A leucine on one of the target's helices sits at the heart of this site, ringed by side chains from a nanobody. The target is the cytotoxic translational repressor of a toxin-antitoxin stability system from Opitutae.

Target sequence: MESENAQTLSRRARGLYQVTFSDHSMRELNKLPVENQLDLVDKISNVTPAQLSEPDEAIGRFHREGITYYRVRAGDFRCYFEIKGDTLYAHYILHKNSLTDFIYRNKLPVTTETMVEQHKSFWKYLETLKKNDPS

Starting nanobody: QVQLVESGGGLVQAGGSLRLSCAASGFTESIDRMNWFRRAPGKEREFVAAIRWSGDSTFYTDSVQGRFTISRDHAKNTVSLQMNSLRPEDTAVYYCAALSQRGNIINAYWGQGTRVTVSA

Predicted complex (target, then binder):
């Protein structure tokens, strides 16, 4: 508890979020090659409020059912997260091939990653990944 | 407070060797992954080597495979990077990094970096 609070206070003083992973995304993180694990966590850990206010190619921003989601890329991997106060809550981690497979299996008419990420069915697919994950 | 402190950087001639160390202190939570990254002037920081505390698994980027060896010393709570057959392109600031985990909270820690210069 106190070490967790001390880490939160340190990151807050530096203008950074505390990074937390869902049970699902934690398992996905642990499956990545070791270099990608640190690269992904590093990219997420250095996200600032200013970057989230002005989305660019590095950080996507999506509105779904009253919630704002963000996506960061780390090599071939994508992490989808939400901001809850001073916490960055990572929901999903996917390989880019999972997006490609989703496009193919669902025969989507428009096929850029960003357009897929705006599609309602993609977000329902993400929800099924949580439900099928042993927890 | 958690600290990672690198040491062992310096100037060395091509073909020489250098040993970097990273001392970890202040951890009250599990540390599973320790890494070395480097950043050459004007370039992005790149992965060099990693070791997992459990299982003694080691990983290297291709350009250092066979020349660099990452190792740990549980008694001293340190991670080392033995760099042999050094080349001018190995010139960079080398950073130690760690991921700690408490439940679903993951924190990344970085050292201050230590400069390695390899002269022709």

That leucine is L38, with each chain numbered sequentially rather than by an antibody scheme. Nearby, the binder's CDR3 loop pairs its backbone with a target strand at V19 and F21. All structures and outcomes here are computed predictions, untested by experiment. Each mutant is made from, and compared with, the best binder so far, called the parent sequence.

I105, in CDR3, rests against target Q18. How does I105P alter binding?

Result: It sharply erodes predicted binding, and no reliable pose emerges. Proline probably distorts the backbone between the two binder residues that pair with the strand.

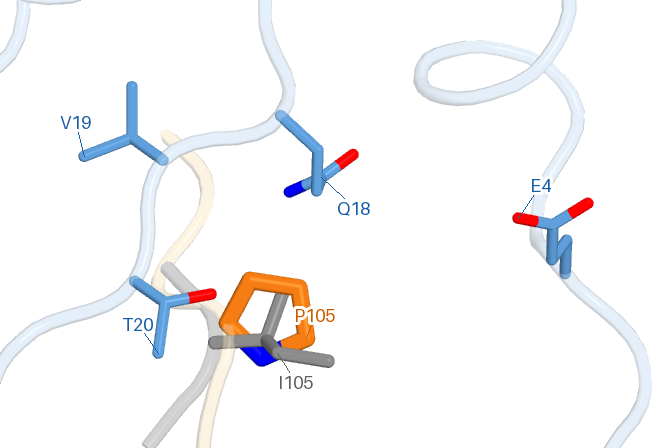
I105P beside target Q18, V19 and T20, with the old side chain gray, the new one orange and target residues blue. These views use one predicted model apiece and draw its polar contacts as dashes; the description keeps to bonds found in a majority of the models.

N107, in CDR3, only grazes target Q7 and R11. Does binding go down after N107Y?

Result: No, it is predicted to stay about level, and the parent sequence stands. The tyrosine merely brushes target Q18, V19 and V41, apparently finding no snug fit.

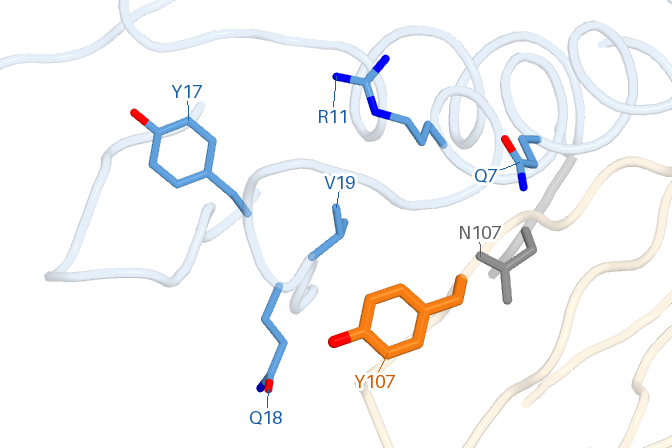
N107Y near target Q7, R11, Q18 and V19.

Q101, in CDR3, lies against target M26. In which direction does Q101W push binding?

Result: Downward, in the prediction. Tryptophan still meets M26, but binder R45 and W110 lose their hold on target D42, suggesting that its bulk disturbs the fit elsewhere.

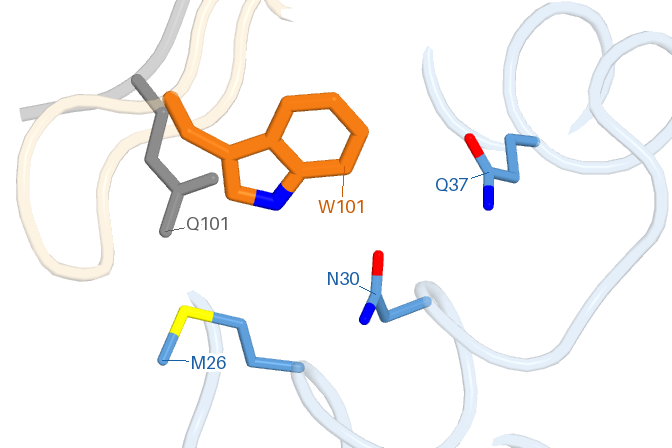
Q101W with target M26, N30 and Q37.

I105N puts a polar amide in place of the isoleucine touching target Q18. What is its impact on binding strength?

Result: Predicted strength increases, and this mutant becomes the parent sequence. N105 hydrogen-bonds to target T20, the pose shifts, and binder R45 gains a salt bridge to target D39. Either new contact may help.

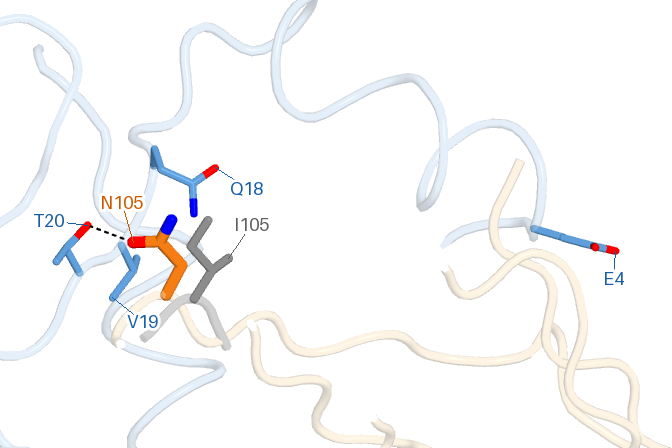
I105N beside target Q18, V19 and T20.

N104, in CDR3, hydrogen-bonds to the target's F21 backbone and D23, and leans on F21 and M26. Is N104F an improvement or a regression?

Result: A predicted regression. Phenylalanine keeps the backbone pairing and contacts target F21, D23 and M26, but here that seems not to repay the lost side-chain hydrogen bonds.

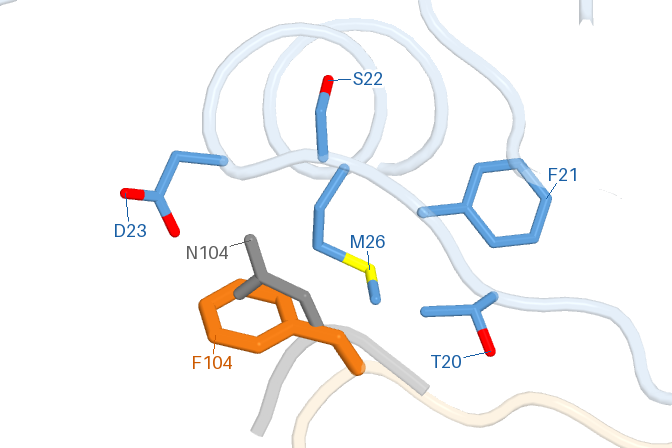
N104F with target F21, D23 and M26.

R33, in CDR1, hydrogen-bonds to target Q37, while A108, in CDR3, skims target Q7, L38, V41 and D42. Is binding up, down or flat after R33L with A108P?

Result: Up, as modelled, and both changes are carried forward. L33 meets target V34, and P108 settles against target V41, D42 and S45, although binder A50 and Q101 lose contacts. Closer packing along the helix is a plausible cause, but neither change is tested alone.

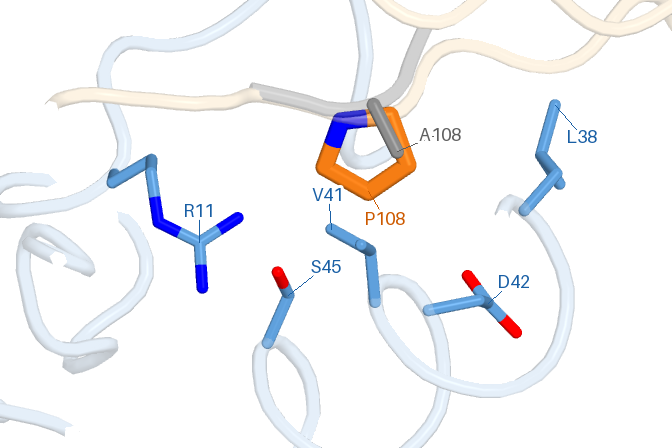
A108P against target V41, D42 and S45.

F59, in CDR2, covers target V34. What does F59Q do to binding?

Result: It erodes computed binding. Glutamine hydrogen-bonds to target E35 instead, probably a poor exchange for shielding a nonpolar valine from water.

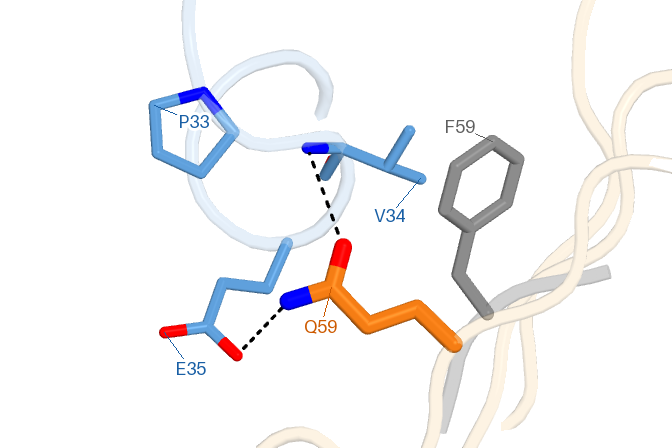
F59Q near target V34 and E35.

In CDR1, N35 touches target L38. In CDR3, L99 contacts target Q37, L38 and V41, N105 bonds to target T20, and P108 meets target V41, D42 and S45. Does binding fall with N35F, L99Y, N105L and P108N?

Result: Yes, predicted binding falls steeply. F35 contacts target V34 and L38, and L105 target Q18. Y99 hydrogen-bonds to target Q37, and N108 to target D42 and S45. Losing the leucine's nonpolar packing at 99 may outweigh these bonds, though the blame cannot be assigned.

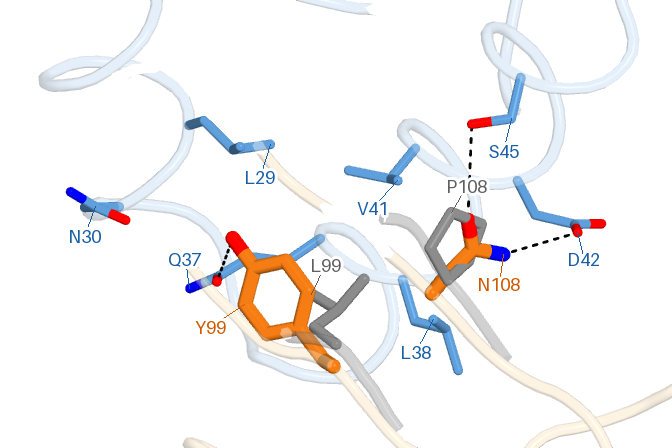
P108N and L99Y with target Q37, L38, V41, D42 and S45.

In CDR1, E29 has no lasting target contact and L33 touches target V34. In CDR3, N104 bonds to target F21 and D23, and I106 nestles among target F21, M26 and V41. Which way do E29S, L33M, N104L and I106V push binding?

Result: Nowhere much in the prediction, so none is kept. M33 still meets V34. L104 loses the side-chain hydrogen bonds, while V106 keeps its packing and adds a backbone bond to target V19. Gains and losses may cancel.

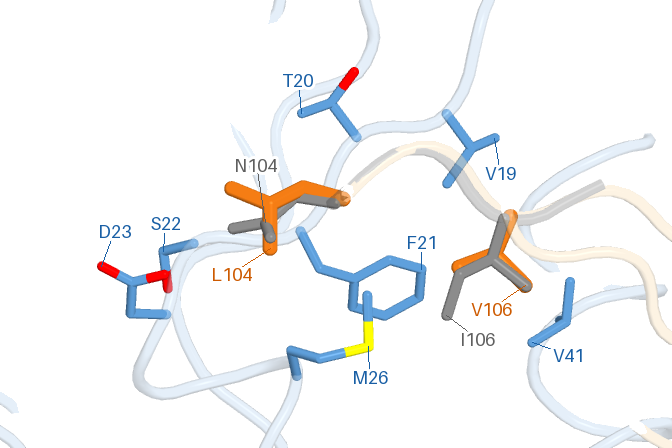
N104L and I106V with target V19, F21, D23, M26 and V41.

N35S shortens the CDR1 side chain resting on target L38. How does it affect binding strength?

Result: Modelled strength decreases. Serine hardly reaches L38, and in the shifted pose binder A97 and W110 lose that leucine while binder L33 picks it up. Asparagine seems to help seat the binder around it.

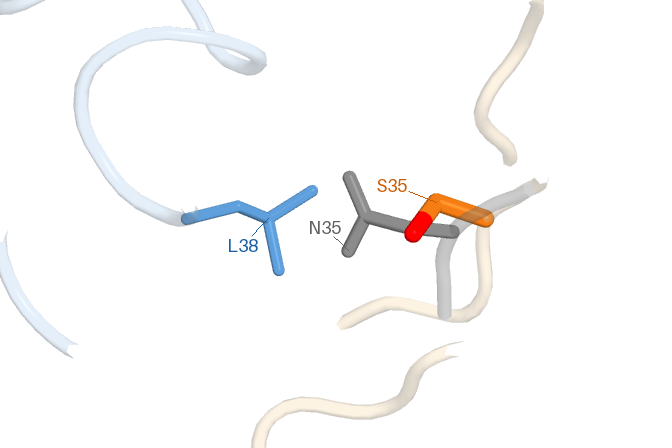
N35S beside target L38.

N105 hydrogen-bonds to target T20. Is N105I, which restores the starting residue, a step forward or back?

Result: Neither; it is predicted to perform on par, and N105 stays. Isoleucine returns to target Q18, so the T20 bond appears dispensable in this parent sequence.

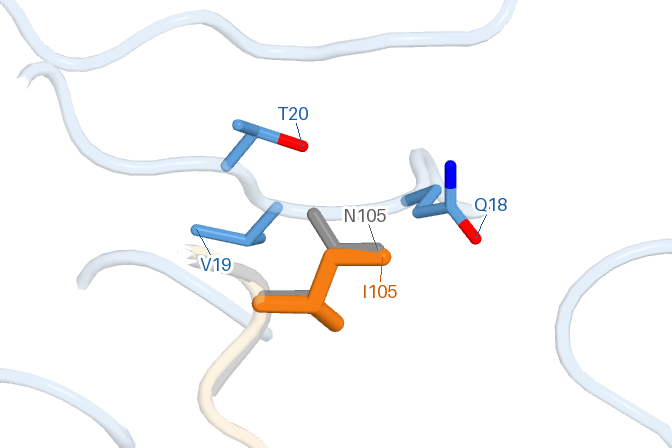
N105I with target Q18, V19 and T20.

N35 touches target L38. In CDR3, G103 and N107 graze target M26 and Q18 respectively, and P108 lies on target V41, D42 and S45. Is binding up, down or flat after N35M, G103Y, N107K and P108T?

Result: Far down, as computed. M35 keeps L38, Y103 and K107 add little, and T108 keeps V41 and bonds to S45 but leaves D42. The pose shifts and binder A97 loses L38. Replacing both glycine and proline may reshape the loop.

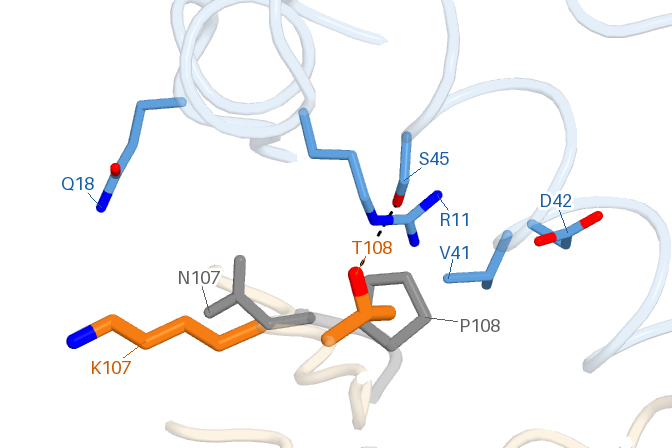
P108T and N107K near target Q18, V41, D42 and S45.

Y109, in CDR3, leans on target Q7. How does Y109F alter binding?

Result: It leaves predicted binding about as it is, and is not adopted. Phenylalanine makes no persistent target contact, suggesting that the Q7 contact matters little here.

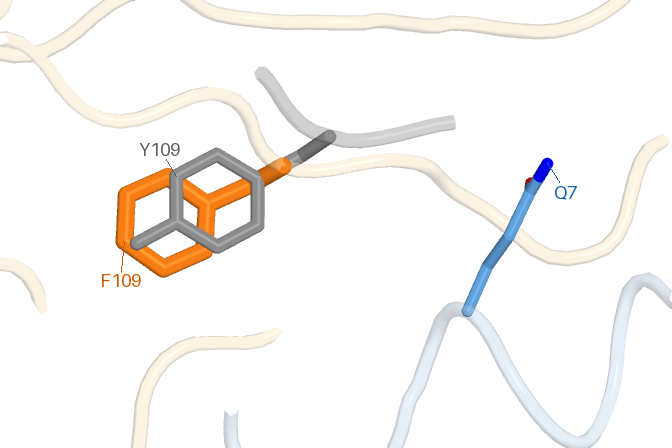
Y109F beside target Q7.

L99 contacts target Q37, L38 and V41, G103 and N107 brush target M26 and Q18, and Y109 meets target Q7. Does binding drop after L99E, G103E, N107D and Y109Q?

Result: Yes, it is expected to drop greatly. The binder adopts a different pose, with E99 against target V110, T111, T112 and M115, and the other new residues making little or no contact. Burying a charge beside target L38 is probably costly, and added acids may repel target D39 and D42.

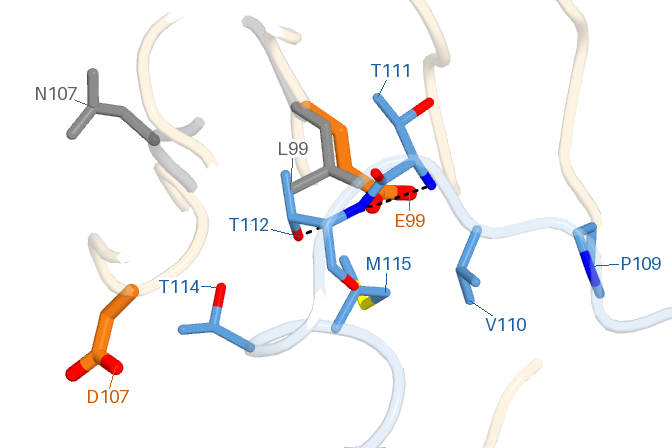
L99E and N107D with target V110, T111, T112, T114 and M115, the parent overlaid on the mutant's pose.

N104 bonds to target F21 and D23 and touches target M26. In which direction does N104G move binding?

Result: Steeply downward, in the prediction. Only the backbone pairing with F21 survives. Glycine offers no side-chain contacts and probably loosens the loop as well.

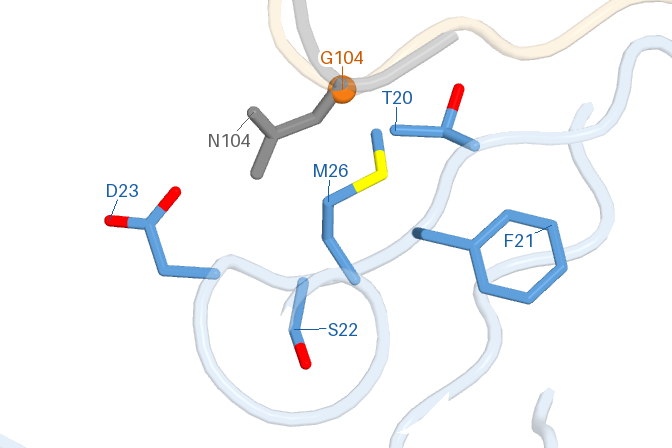
N104G with target F21, D23 and M26.

D32 in CDR1 and R102 in CDR3 have no stable target contacts. N104 bonds to target F21 and D23, and I106 sits among target F21, M26 and V41. What is the impact of D32I, R102L, N104F and I106V?

Result: Predicted binding strength increases, making this the parent sequence. F104 spreads over target F21, S22, D23 and M26, V106 adds a backbone bond to target V19, and binder N107 engages target Q7 and Q18. Since N104F alone does worse in an earlier parent sequence, context seems to matter. The smaller valine may let the ring settle, but no single change can be credited.

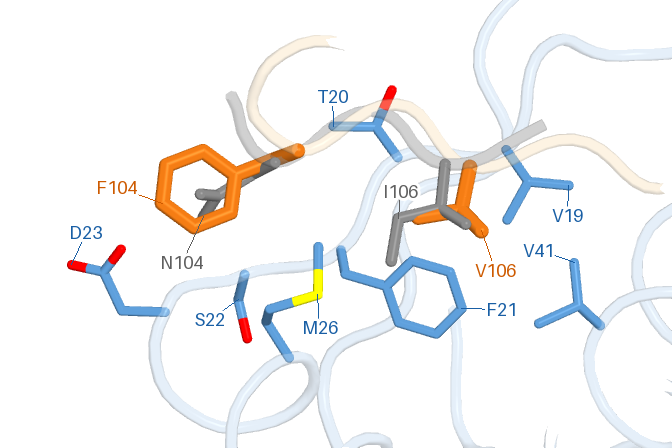
N104F and I106V with target V19, F21, S22, D23, M26 and V41.

L33 touches target V34, L102 has no regular partner, N107 bonds to target Q18, and both N107 and Y109 contact target Q7. Do L33S, L102I, N107P and Y109F make an improvement or a regression?

Result: A large predicted regression, with no dependable pose from which to read contacts. Proline next to the strand pairing and a polar residue facing V34 are both suspects.

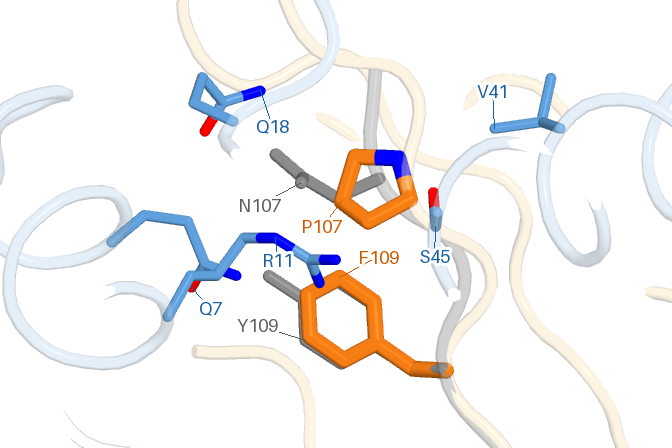
N107P and Y109F near target Q7, R11 and Q18, the mutant overlaid on the parent's pose.

N35 meets target L38, L102 lacks a lasting contact, F104 covers target F21, S22, D23 and M26, and V106 pairs with target V19 beside F21, M26 and V41. Is binding up, down or flat after N35I, L102N, F104H and V106Q?

Result: Down, as modelled. I35 keeps L38, though binder A97 loses it, and H104 bonds to D23. Q106 bonds to target Q37 but gives up V19 and M26, so a polar side chain may suit this nonpolar patch poorly.

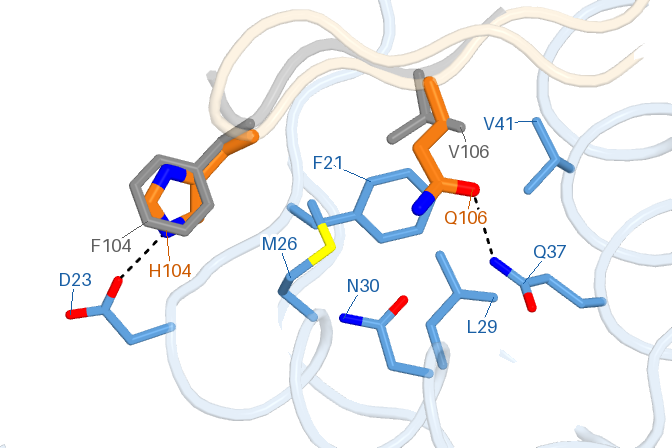
F104H and V106Q with target F21, D23, M26, Q37 and V41.

The best design carries D32I, R33L, R102L, N104F, I105N, I106V and A108P. It is predicted to bind far better than the start, with a confidently modelled interface.

Final sequence: QVQLVESGGGLVQAGGSLRLSCAASGFTESIILMNWFRRAPGKEREFVAAIRWSGDSTFYTDSVQGRFTISRDHAKNTVSLQMNSLRPEDTAVYYCAALSQLGFNVNPYWGQGTRVTVSA

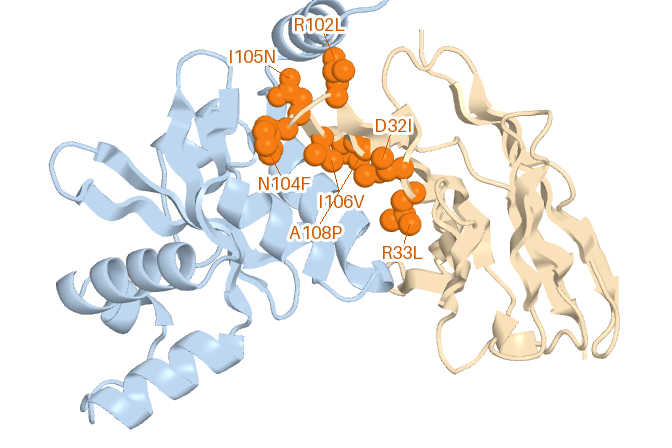
The final complex, with the target pale blue, the binder pale orange and side chains that differ from the start as orange spheres.

The predictions favor a binder that grips both helix and strand. On the helix, they favor mostly nonpolar cover: binder L33 and F59 on target V34, binder N35, F37, A97, L99 and W110 around target L38, and binder P108 against target V41, D42 and S45. Binder R45 supplies a positive charge for target D39 and D42.

Along the strand, they favor backbone pairing from binder positions 104 and 106 to target F21 and V19. Position 106 suits valine or isoleucine. Position 104 needs a side chain, either a hydrogen-bonding asparagine or, alongside the final design's other changes, phenylalanine. Position 105 accepts asparagine or isoleucine, and 109 tyrosine or phenylalanine.

The predictions disfavor proline at binder position 105, glycine at 104, tryptophan at 101, serine at 35 and glutamine at 59. On the weaker evidence of combined changes, they also argue against proline at 107, polar replacements at 99, 106 or 108, and extra acidic residues in CDR3.